# Mutating a nanobody against an ABM domain-containing protein

The target is an ABM domain-containing protein from Lactobacillales.

Target sequence: MKVINASFFIKGDQRDNFLSDTKELISETRKEDGCLAYNLYESLEERNTFIMVEIWKDQFAIDTHNQNPLLQNFVSKIADYSLKAPDLKISELGE

Starting nanobody, numbered sequentially along the chain: EVQLVESGGGLVQPGGSLRLSCAASGFDLEFSLMSWVRQAPGKGLEWIGRIDIFGYIYYNPSLKSLVTISRDNSKNTLYLQMNSLRAEDTATYYCAKGNPGDGGPPNRLDPYDYWGQGTTVTVSS

Modelled complex:
């Protein structure tokens, strides 16, 4: 299993747009085969800093998700939302 | 104006290493889909690898043991590290820019609308 931590650094005036667009992304991503978790959290200390915590069955599921048109559309807007580019960390869950 | 300038090419002996640079101006590399592509003399374009805005990297499976892609967002520069070079790696090497949402299958070249002039690598004894 793989864990993805995707951090987002969102402009204050884009917060509502970002959160609105992620609602649909989250709902649809949770339906994808091999998506085991897909949850968005906000930092208590840094307003408008978010992390998506994702658990995926394998790399094939991640590669399929990365080609999803809904994700690609969300990614096309990311520069408009963001103070800086997202940060992505991928880990293996230990046995 | 969007510009991409590759550098670091030259003559290298078989088994040698080179690091190529792609200096970007007129846009932020960190919000772009970026690829390295090469063209050997008399051949078609061969995709090397792609880095997306999340920093996720896809490699051509036939080249992934030979190359490493990285970027330095503070210098707005993309890098290609090449190791254990062979005569068949002689080519002109290009970097290419696409939009962040254009990420289909990683080996496609049609998302890239801006290309550099290329830097030539010659692997010869």
């Amino acid at each position: 299993m793989k864990v993805i931590n995707a951090s987002f650094f969102i402009k204050g005036d884009q917060r509502d747009n970002f959160l609105s667009d992620t609602k649909e992304l989250i709902s649809e991503t949770r339906k994808e085969d091999g998506c085991l978790a897909y949850n968005l959290y906000e930092s208590l200390e840094e307003r408008n800093t978010f992390i998506m915590v994702e658990i995926w069955k394998d790399q094939f599921a991640i590669d399929t998700h990365n080609q999803n048109p809904l994700l690609q559309n969300f990614v096309s807007k990311i520069a408009d939302y963001s103070l800086k580019a997202p940060d992505l960390k991928i880990s293996e869950l230990g046995e | 104006e969007v510009q991409l300038v590759e550098s670091g090419g030259g003559l290298v002996q078989p088994g040698g290493s080179l690091r190529l640079s792609c200096a970007a101006s007129g846009f932020d590399l960190e919000f772009s889909l970026m690829s390295w592509v090469r063209q050997a003399p008399g051949k078609g374009l061969e995709w090397i690898g792609r880095i997306d805005i999340f920093g996720y990297i896809y490699y051509n499976p036939s080249l992934k043991s030979l190359v490493t892609i990285s970027r330095d967002n503070s210098k707005n520069t993309l890098y290609l590290q090449m190791n254990s070079l062979r005569a068949e790696d002689t080519a002109t090497y290009y970097c290419a820019k696409g939009n962040p949402g254009d990420g289909g299958p990683p080996n496609r070249l049609d998302p890239y609308d801006y290309w550099g002039q290329g830097t030539t690598v010659t692997v010869s004894s």

All structures and effects on binding described here come from computation, with nothing measured in the lab.

## CDR3 and CDR2 along the target's helices

What happens on mutating the binder's glycine 101 to serine?

Prediction: The modelled interface deteriorates. Gly101, in CDR3, lightly brushes the target's Gln72, Val75 and Ser76, and the mutant cannot be placed reliably. The loop may need glycine's small size or backbone freedom. The starting design remains the baseline.

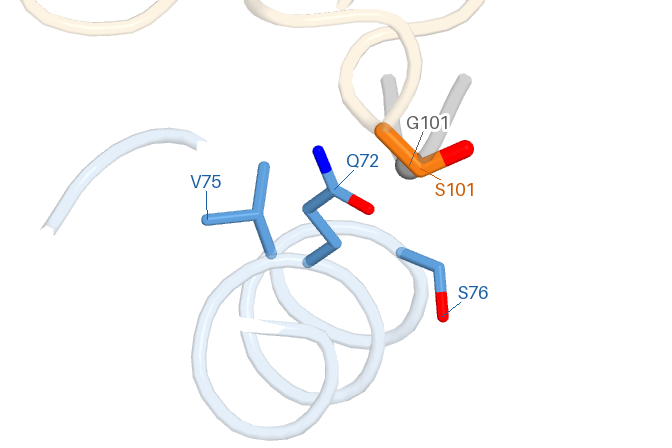
Glycine 101 to serine, with the old residue in gray, the new in orange, and target Gln72, Val75 and Ser76 in blue. Dashes in these pictures mark polar contacts in a single prediction; the text goes by what most predictions agree on, which may be fewer bonds.

How does the binder respond to tyrosine 58 to phenylalanine, in CDR2?

Prediction: Predicted affinity decreases. The mutation removes the hydroxyl that hydrogen-bonds to the target's Asn66. With no dependable pose for the mutant, it is unclear whether that lost bond is the cause.

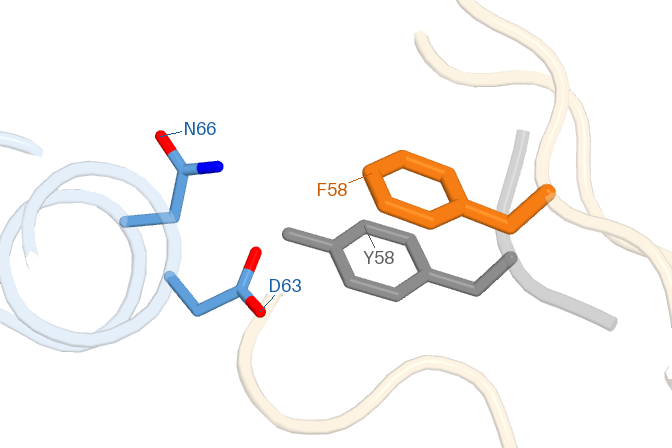
Tyrosine 58 to phenylalanine, with target Asp63 and Asn66.

What about asparagine 99 to tyrosine, in CDR3?

Prediction: This mutation is predicted to destabilize the complex. Asn99 has no consistent contact with the target, and the mutant's placement is uncertain, so contacts do not explain the result.

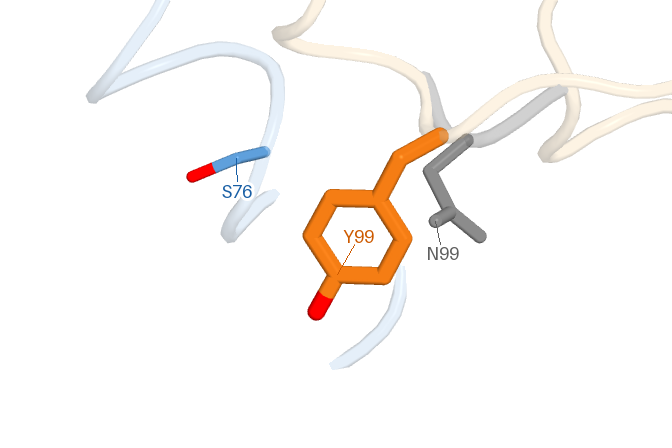
Asparagine 99 to tyrosine, with target Ser76.

Further along CDR3, what does proline 105 to leucine do?

Prediction: The modelled interface worsens. Pro105 makes no lasting target contact in this baseline, and the mutant settles into no clear binding position, leaving the cause open.

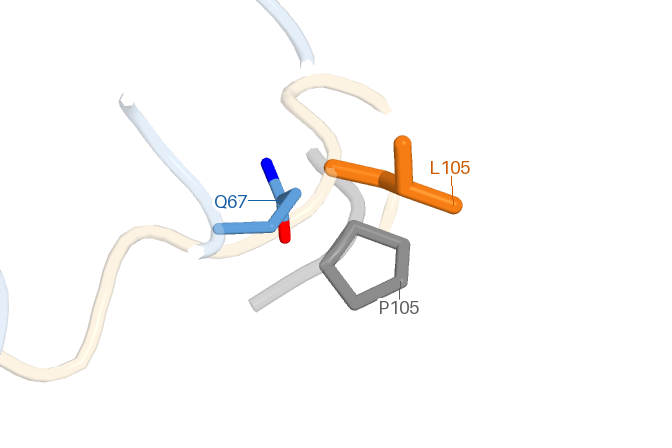
Proline 105 to leucine, with target Gln67.

## The CDR1 and CDR2 surface

What follows from changing isoleucine 53 to valine, in CDR2?

Prediction: Predicted affinity increases, and this mutant becomes the baseline. Ile53 rests against the target's Val75, Ile78 and Pro86, whereas valine only grazes these and Ala85. Lighter contact does not itself explain a gain, but a hydrophobic side chain one carbon smaller may let its neighbors settle more comfortably.

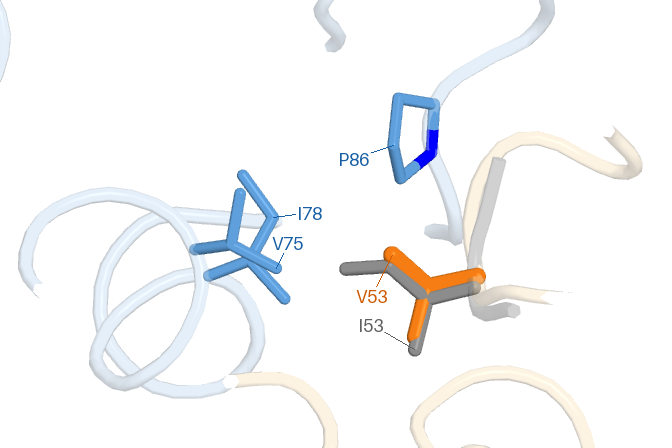
Isoleucine 53 to valine, with target Val75, Ile78 and Pro86.

In CDR1, how does phenylalanine 31 to serine fare?

Prediction: The modelled interface deteriorates sharply. Phe31 lies against the target's Ala79, Ser82, Lys84 and Ala85, where a helix gives way to a loop. Small, polar serine probably cannot cover that surface, and the mutant has no reliable pose.

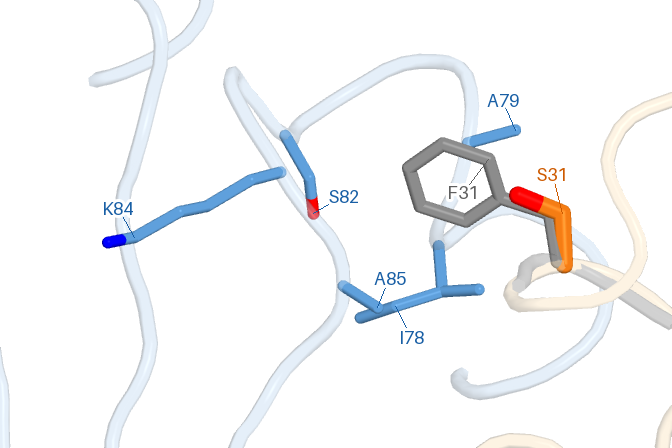
Phenylalanine 31 to serine, overlaid on the baseline pose, with target Ile78, Ala79, Ser82, Lys84 and Ala85.

What is the effect of tyrosine 58 to serine, in CDR2?

Prediction: Predicted affinity is about unchanged, and the baseline keeps tyrosine. Tyr58 now hydrogen-bonds to the target's Asp63 and Asn66 and leans on Asp63, while serine holds no steady contact. These interactions therefore seem dispensable, and a missing hydrogen bond is unlikely to be the whole explanation for the phenylalanine mutant.

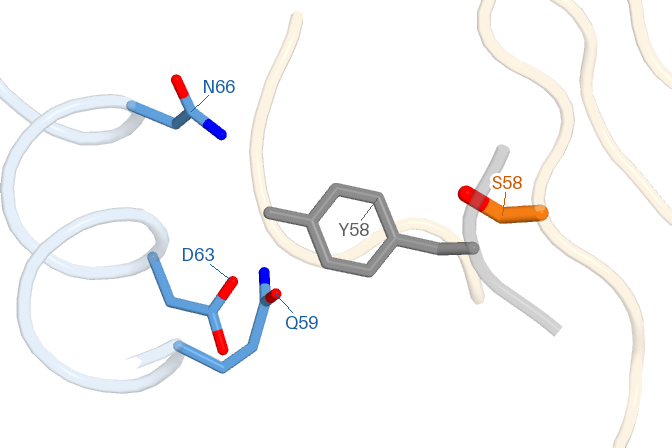
Tyrosine 58 to serine, with target Gln59, Asp63 and Asn66.

What if the mutation is phenylalanine 31 to lysine, in CDR1?

Prediction: Predicted affinity decreases steeply. A flexible, charged chain replaces the ring that covers the target's Ala79, Ser82, Lys84 and Ala85, and no trustworthy pose emerges. As with serine, losing a broad nonpolar face is a likely cause.

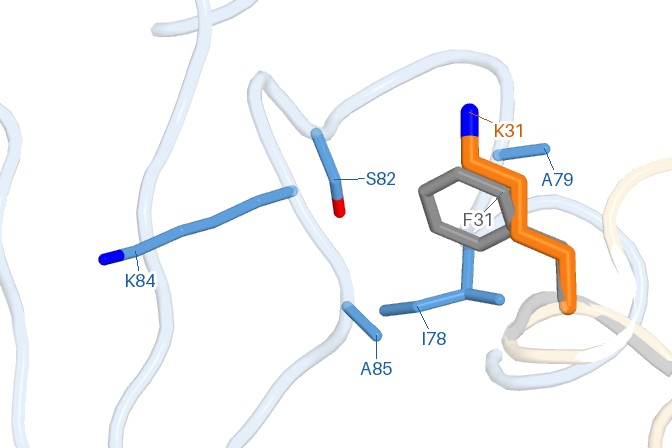
Phenylalanine 31 to lysine, overlaid on the baseline pose, with target Ile78, Ala79, Ser82, Lys84 and Ala85.

Next door in CDR1, what comes of glutamate 30 to methionine?

Prediction: The change is predicted to destabilize the complex. Both side chains sit against the target's Ala85, but only glutamate hydrogen-bonds to its backbone. That suggests a polar group is useful here.

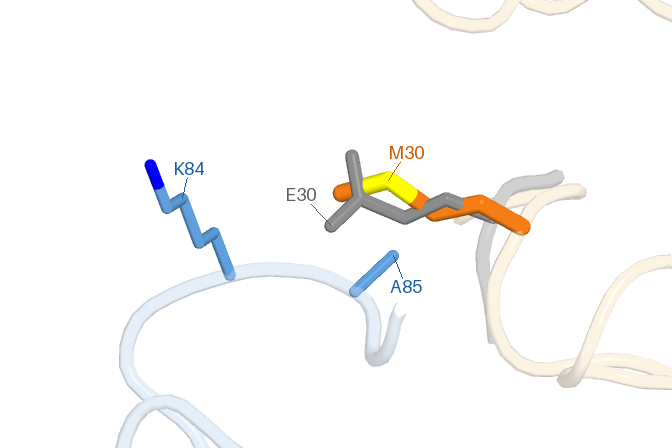
Glutamate 30 to methionine, with target Lys84 and Ala85.

## The middle of CDR3

How does glycine 103 to isoleucine affect the binder?

Prediction: The modelled interface improves greatly, and Ile103 joins Val53 in the baseline. Glycine only skims the target's Asn66, Gln67 and Gln72, while isoleucine nestles against Asn66 and Leu71. Burying nonpolar surface against that leucine plausibly supplies the gain, which comes even though the binder's Tyr58 loses its hydrogen bond to Asn66.

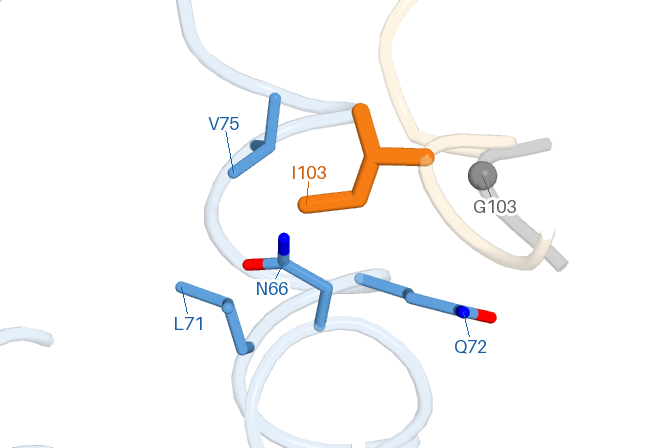
Glycine 103 to isoleucine, with target Asn66, Leu71, Gln72 and Val75.

Two positions earlier in the loop, what does glycine 101 to threonine bring?

Prediction: Predicted affinity falls far below the baseline's. Gly101 just reaches the target's Gln72, Val75 and Ser76, and the mutant's pose is unresolved. A branched side chain may crowd the helix or restrict the loop's shape.

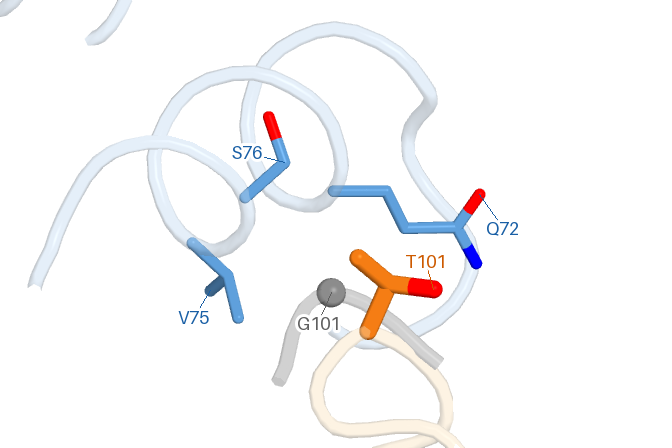
Glycine 101 to threonine, with target Gln72, Val75 and Ser76.

And the binder's proline 100 to serine?

Prediction: This mutation is predicted to strongly destabilize the complex. Pro100 presses on the target's Ser76, whereas serine merely brushes Val75. The binder's Val53 and Ile103 gain contact with target Val75, but its Phe54 loses a backbone-to-backbone hydrogen bond with target Leu88, and its Pro105 loses packing against target Gln67. Such scattered changes suggest that the rigid proline helps position the wider interface.

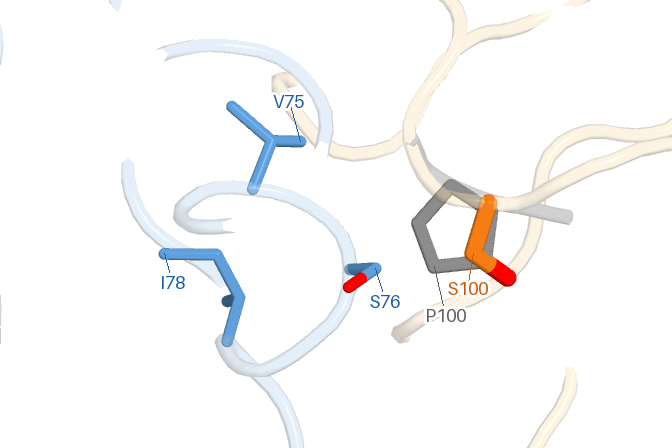
Proline 100 to serine, with target Val75, Ser76 and Ile78.

What does proline 105 to leucine do in a binder carrying Val53 and Ile103?

Prediction: The modelled interface holds about level, and proline stays. Pro105 now rests on the target's Gln67. Leucine makes only faint contact there, while the binder's Tyr58 gains a hydrogen bond to target Asp63, perhaps compensating. The same mutation is unfavorable in the starting design, so its effect depends on the surrounding sequence.

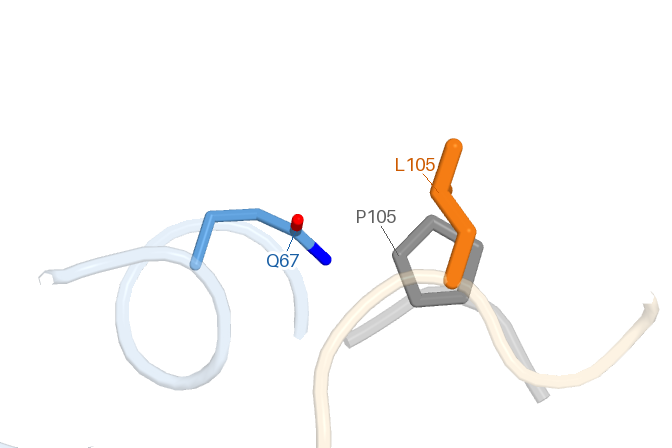
Proline 105 to leucine, with target Gln67.

How does the loop take glycine 101 to tyrosine?

Prediction: The modelled interface deteriorates severely. The mutant cannot be positioned with confidence. Since even glycine grazes the target's Gln72, Val75 and Ser76, there is probably little room for an aromatic ring.

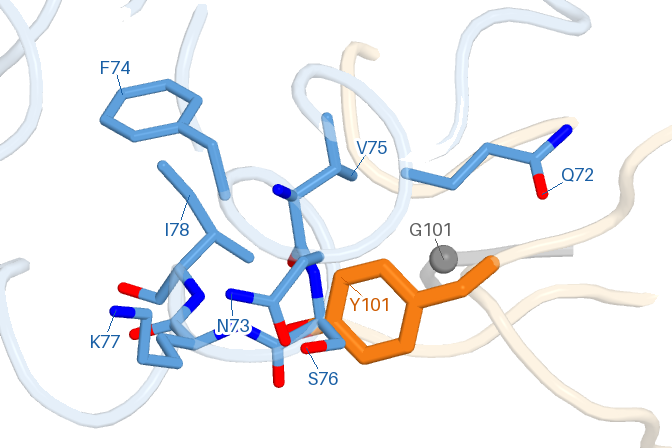
Glycine 101 to tyrosine, overlaid on the baseline pose, with target residues Gln72 through Ile78.

## CDR1 and CDR3 along the target's Gln72 to Pro86 stretch

Where does phenylalanine 31 to tryptophan leave the binder?

Prediction: Predicted affinity stays about the same, so Phe31 remains. Tryptophan keeps phenylalanine's contacts with the target's Ile78, Ala79, Ser82, Lys84 and Ala85 and adds Pro86, while the binder's Ile103 gains contact with target Val75. However, the binder's Glu30 and Phe54 lose their hydrogen bonds to the target backbone at Ala85 and Leu88. The gains and losses may cancel.

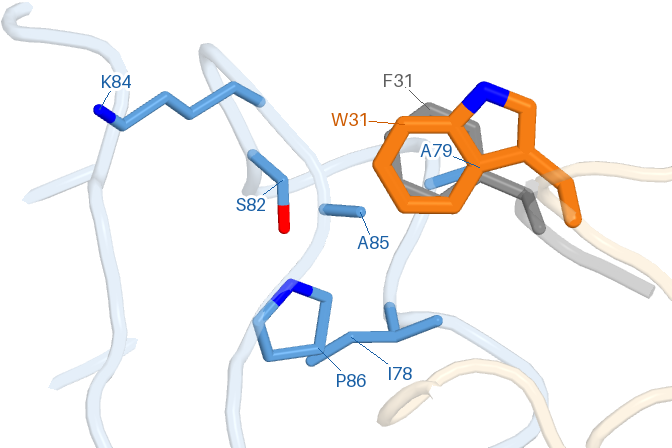
Phenylalanine 31 to tryptophan, with target Ile78, Ala79, Ser82, Lys84, Ala85 and Pro86.

What results from glycine 101 to aspartate, in CDR3?

Prediction: There is a large decrease in predicted affinity. Aspartate sits more firmly against the target's Gln72 and Ser76 than glycine does, but the binder's Val53 and Pro105 lose their packing against target Ile78 and Gln67, respectively. Accommodating a side chain here seems to disturb the fit elsewhere, consistent with the serine, threonine and tyrosine mutants.

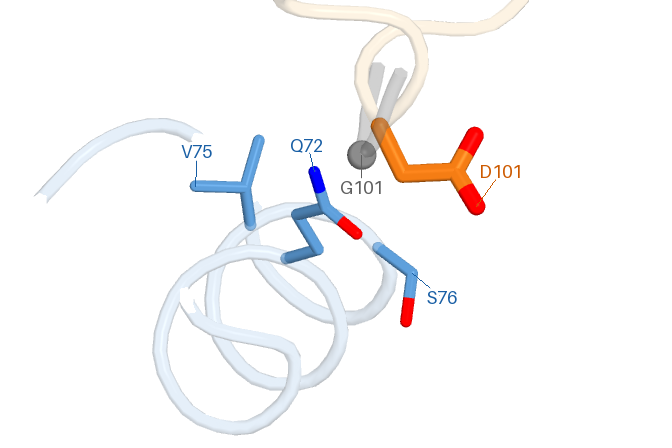
Glycine 101 to aspartate, with target Gln72, Val75 and Ser76.

## The whole interface

The best design carries two mutations, isoleucine 53 to valine and glycine 103 to isoleucine. Its interface is modelled with confidence, and its predicted affinity is far above the starting nanobody's.

Final sequence: EVQLVESGGGLVQPGGSLRLSCAASGFDLEFSLMSWVRQAPGKGLEWIGRIDVFGYIYYNPSLKSLVTISRDNSKNTLYLQMNSLRAEDTATYYCAKGNPGDIGPPNRLDPYDYWGQGTTVTVSS

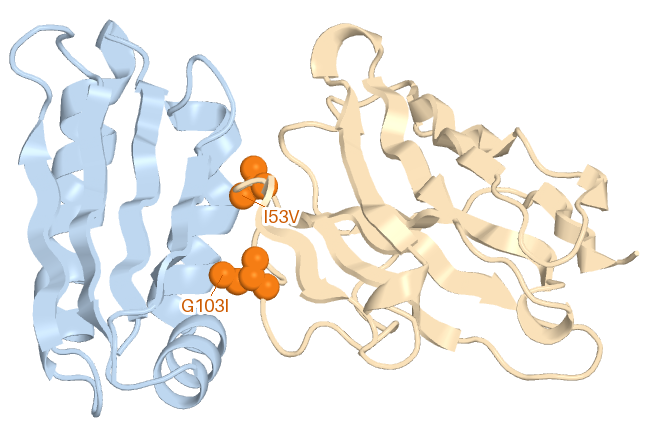
The final complex, with the target in pale blue, the binder in pale orange, and the binder's Val53 and Ile103 side chains as orange spheres.

The predictions favor a binder that covers this target with well-fitted nonpolar side chains. In CDR1, that means an aromatic residue at 31 over the target's helix-to-loop junction, beside Glu30 bonding to the backbone of target Ala85. In CDR2, a compact valine at 53 meets target Ile78. The binder's Phe54 covers target Phe8, Val75, Pro86 and Leu88 and pairs with the Leu88 backbone, while its Tyr56 rests on target Leu88 and Ile90, though neither aromatic is tested by mutation.

In CDR3, the predictions favor proline at 100, glycine at 101 and a hydrophobic isoleucine at 103 reaching target Leu71. Binder positions 58 and 105 tolerate some changes, depending on residue and context. The mutations to avoid are those that put a small polar or charged residue at 31, remove the polar group at 30, put a bulky ring at 99, give up the proline at 100, or add a side chain at 101.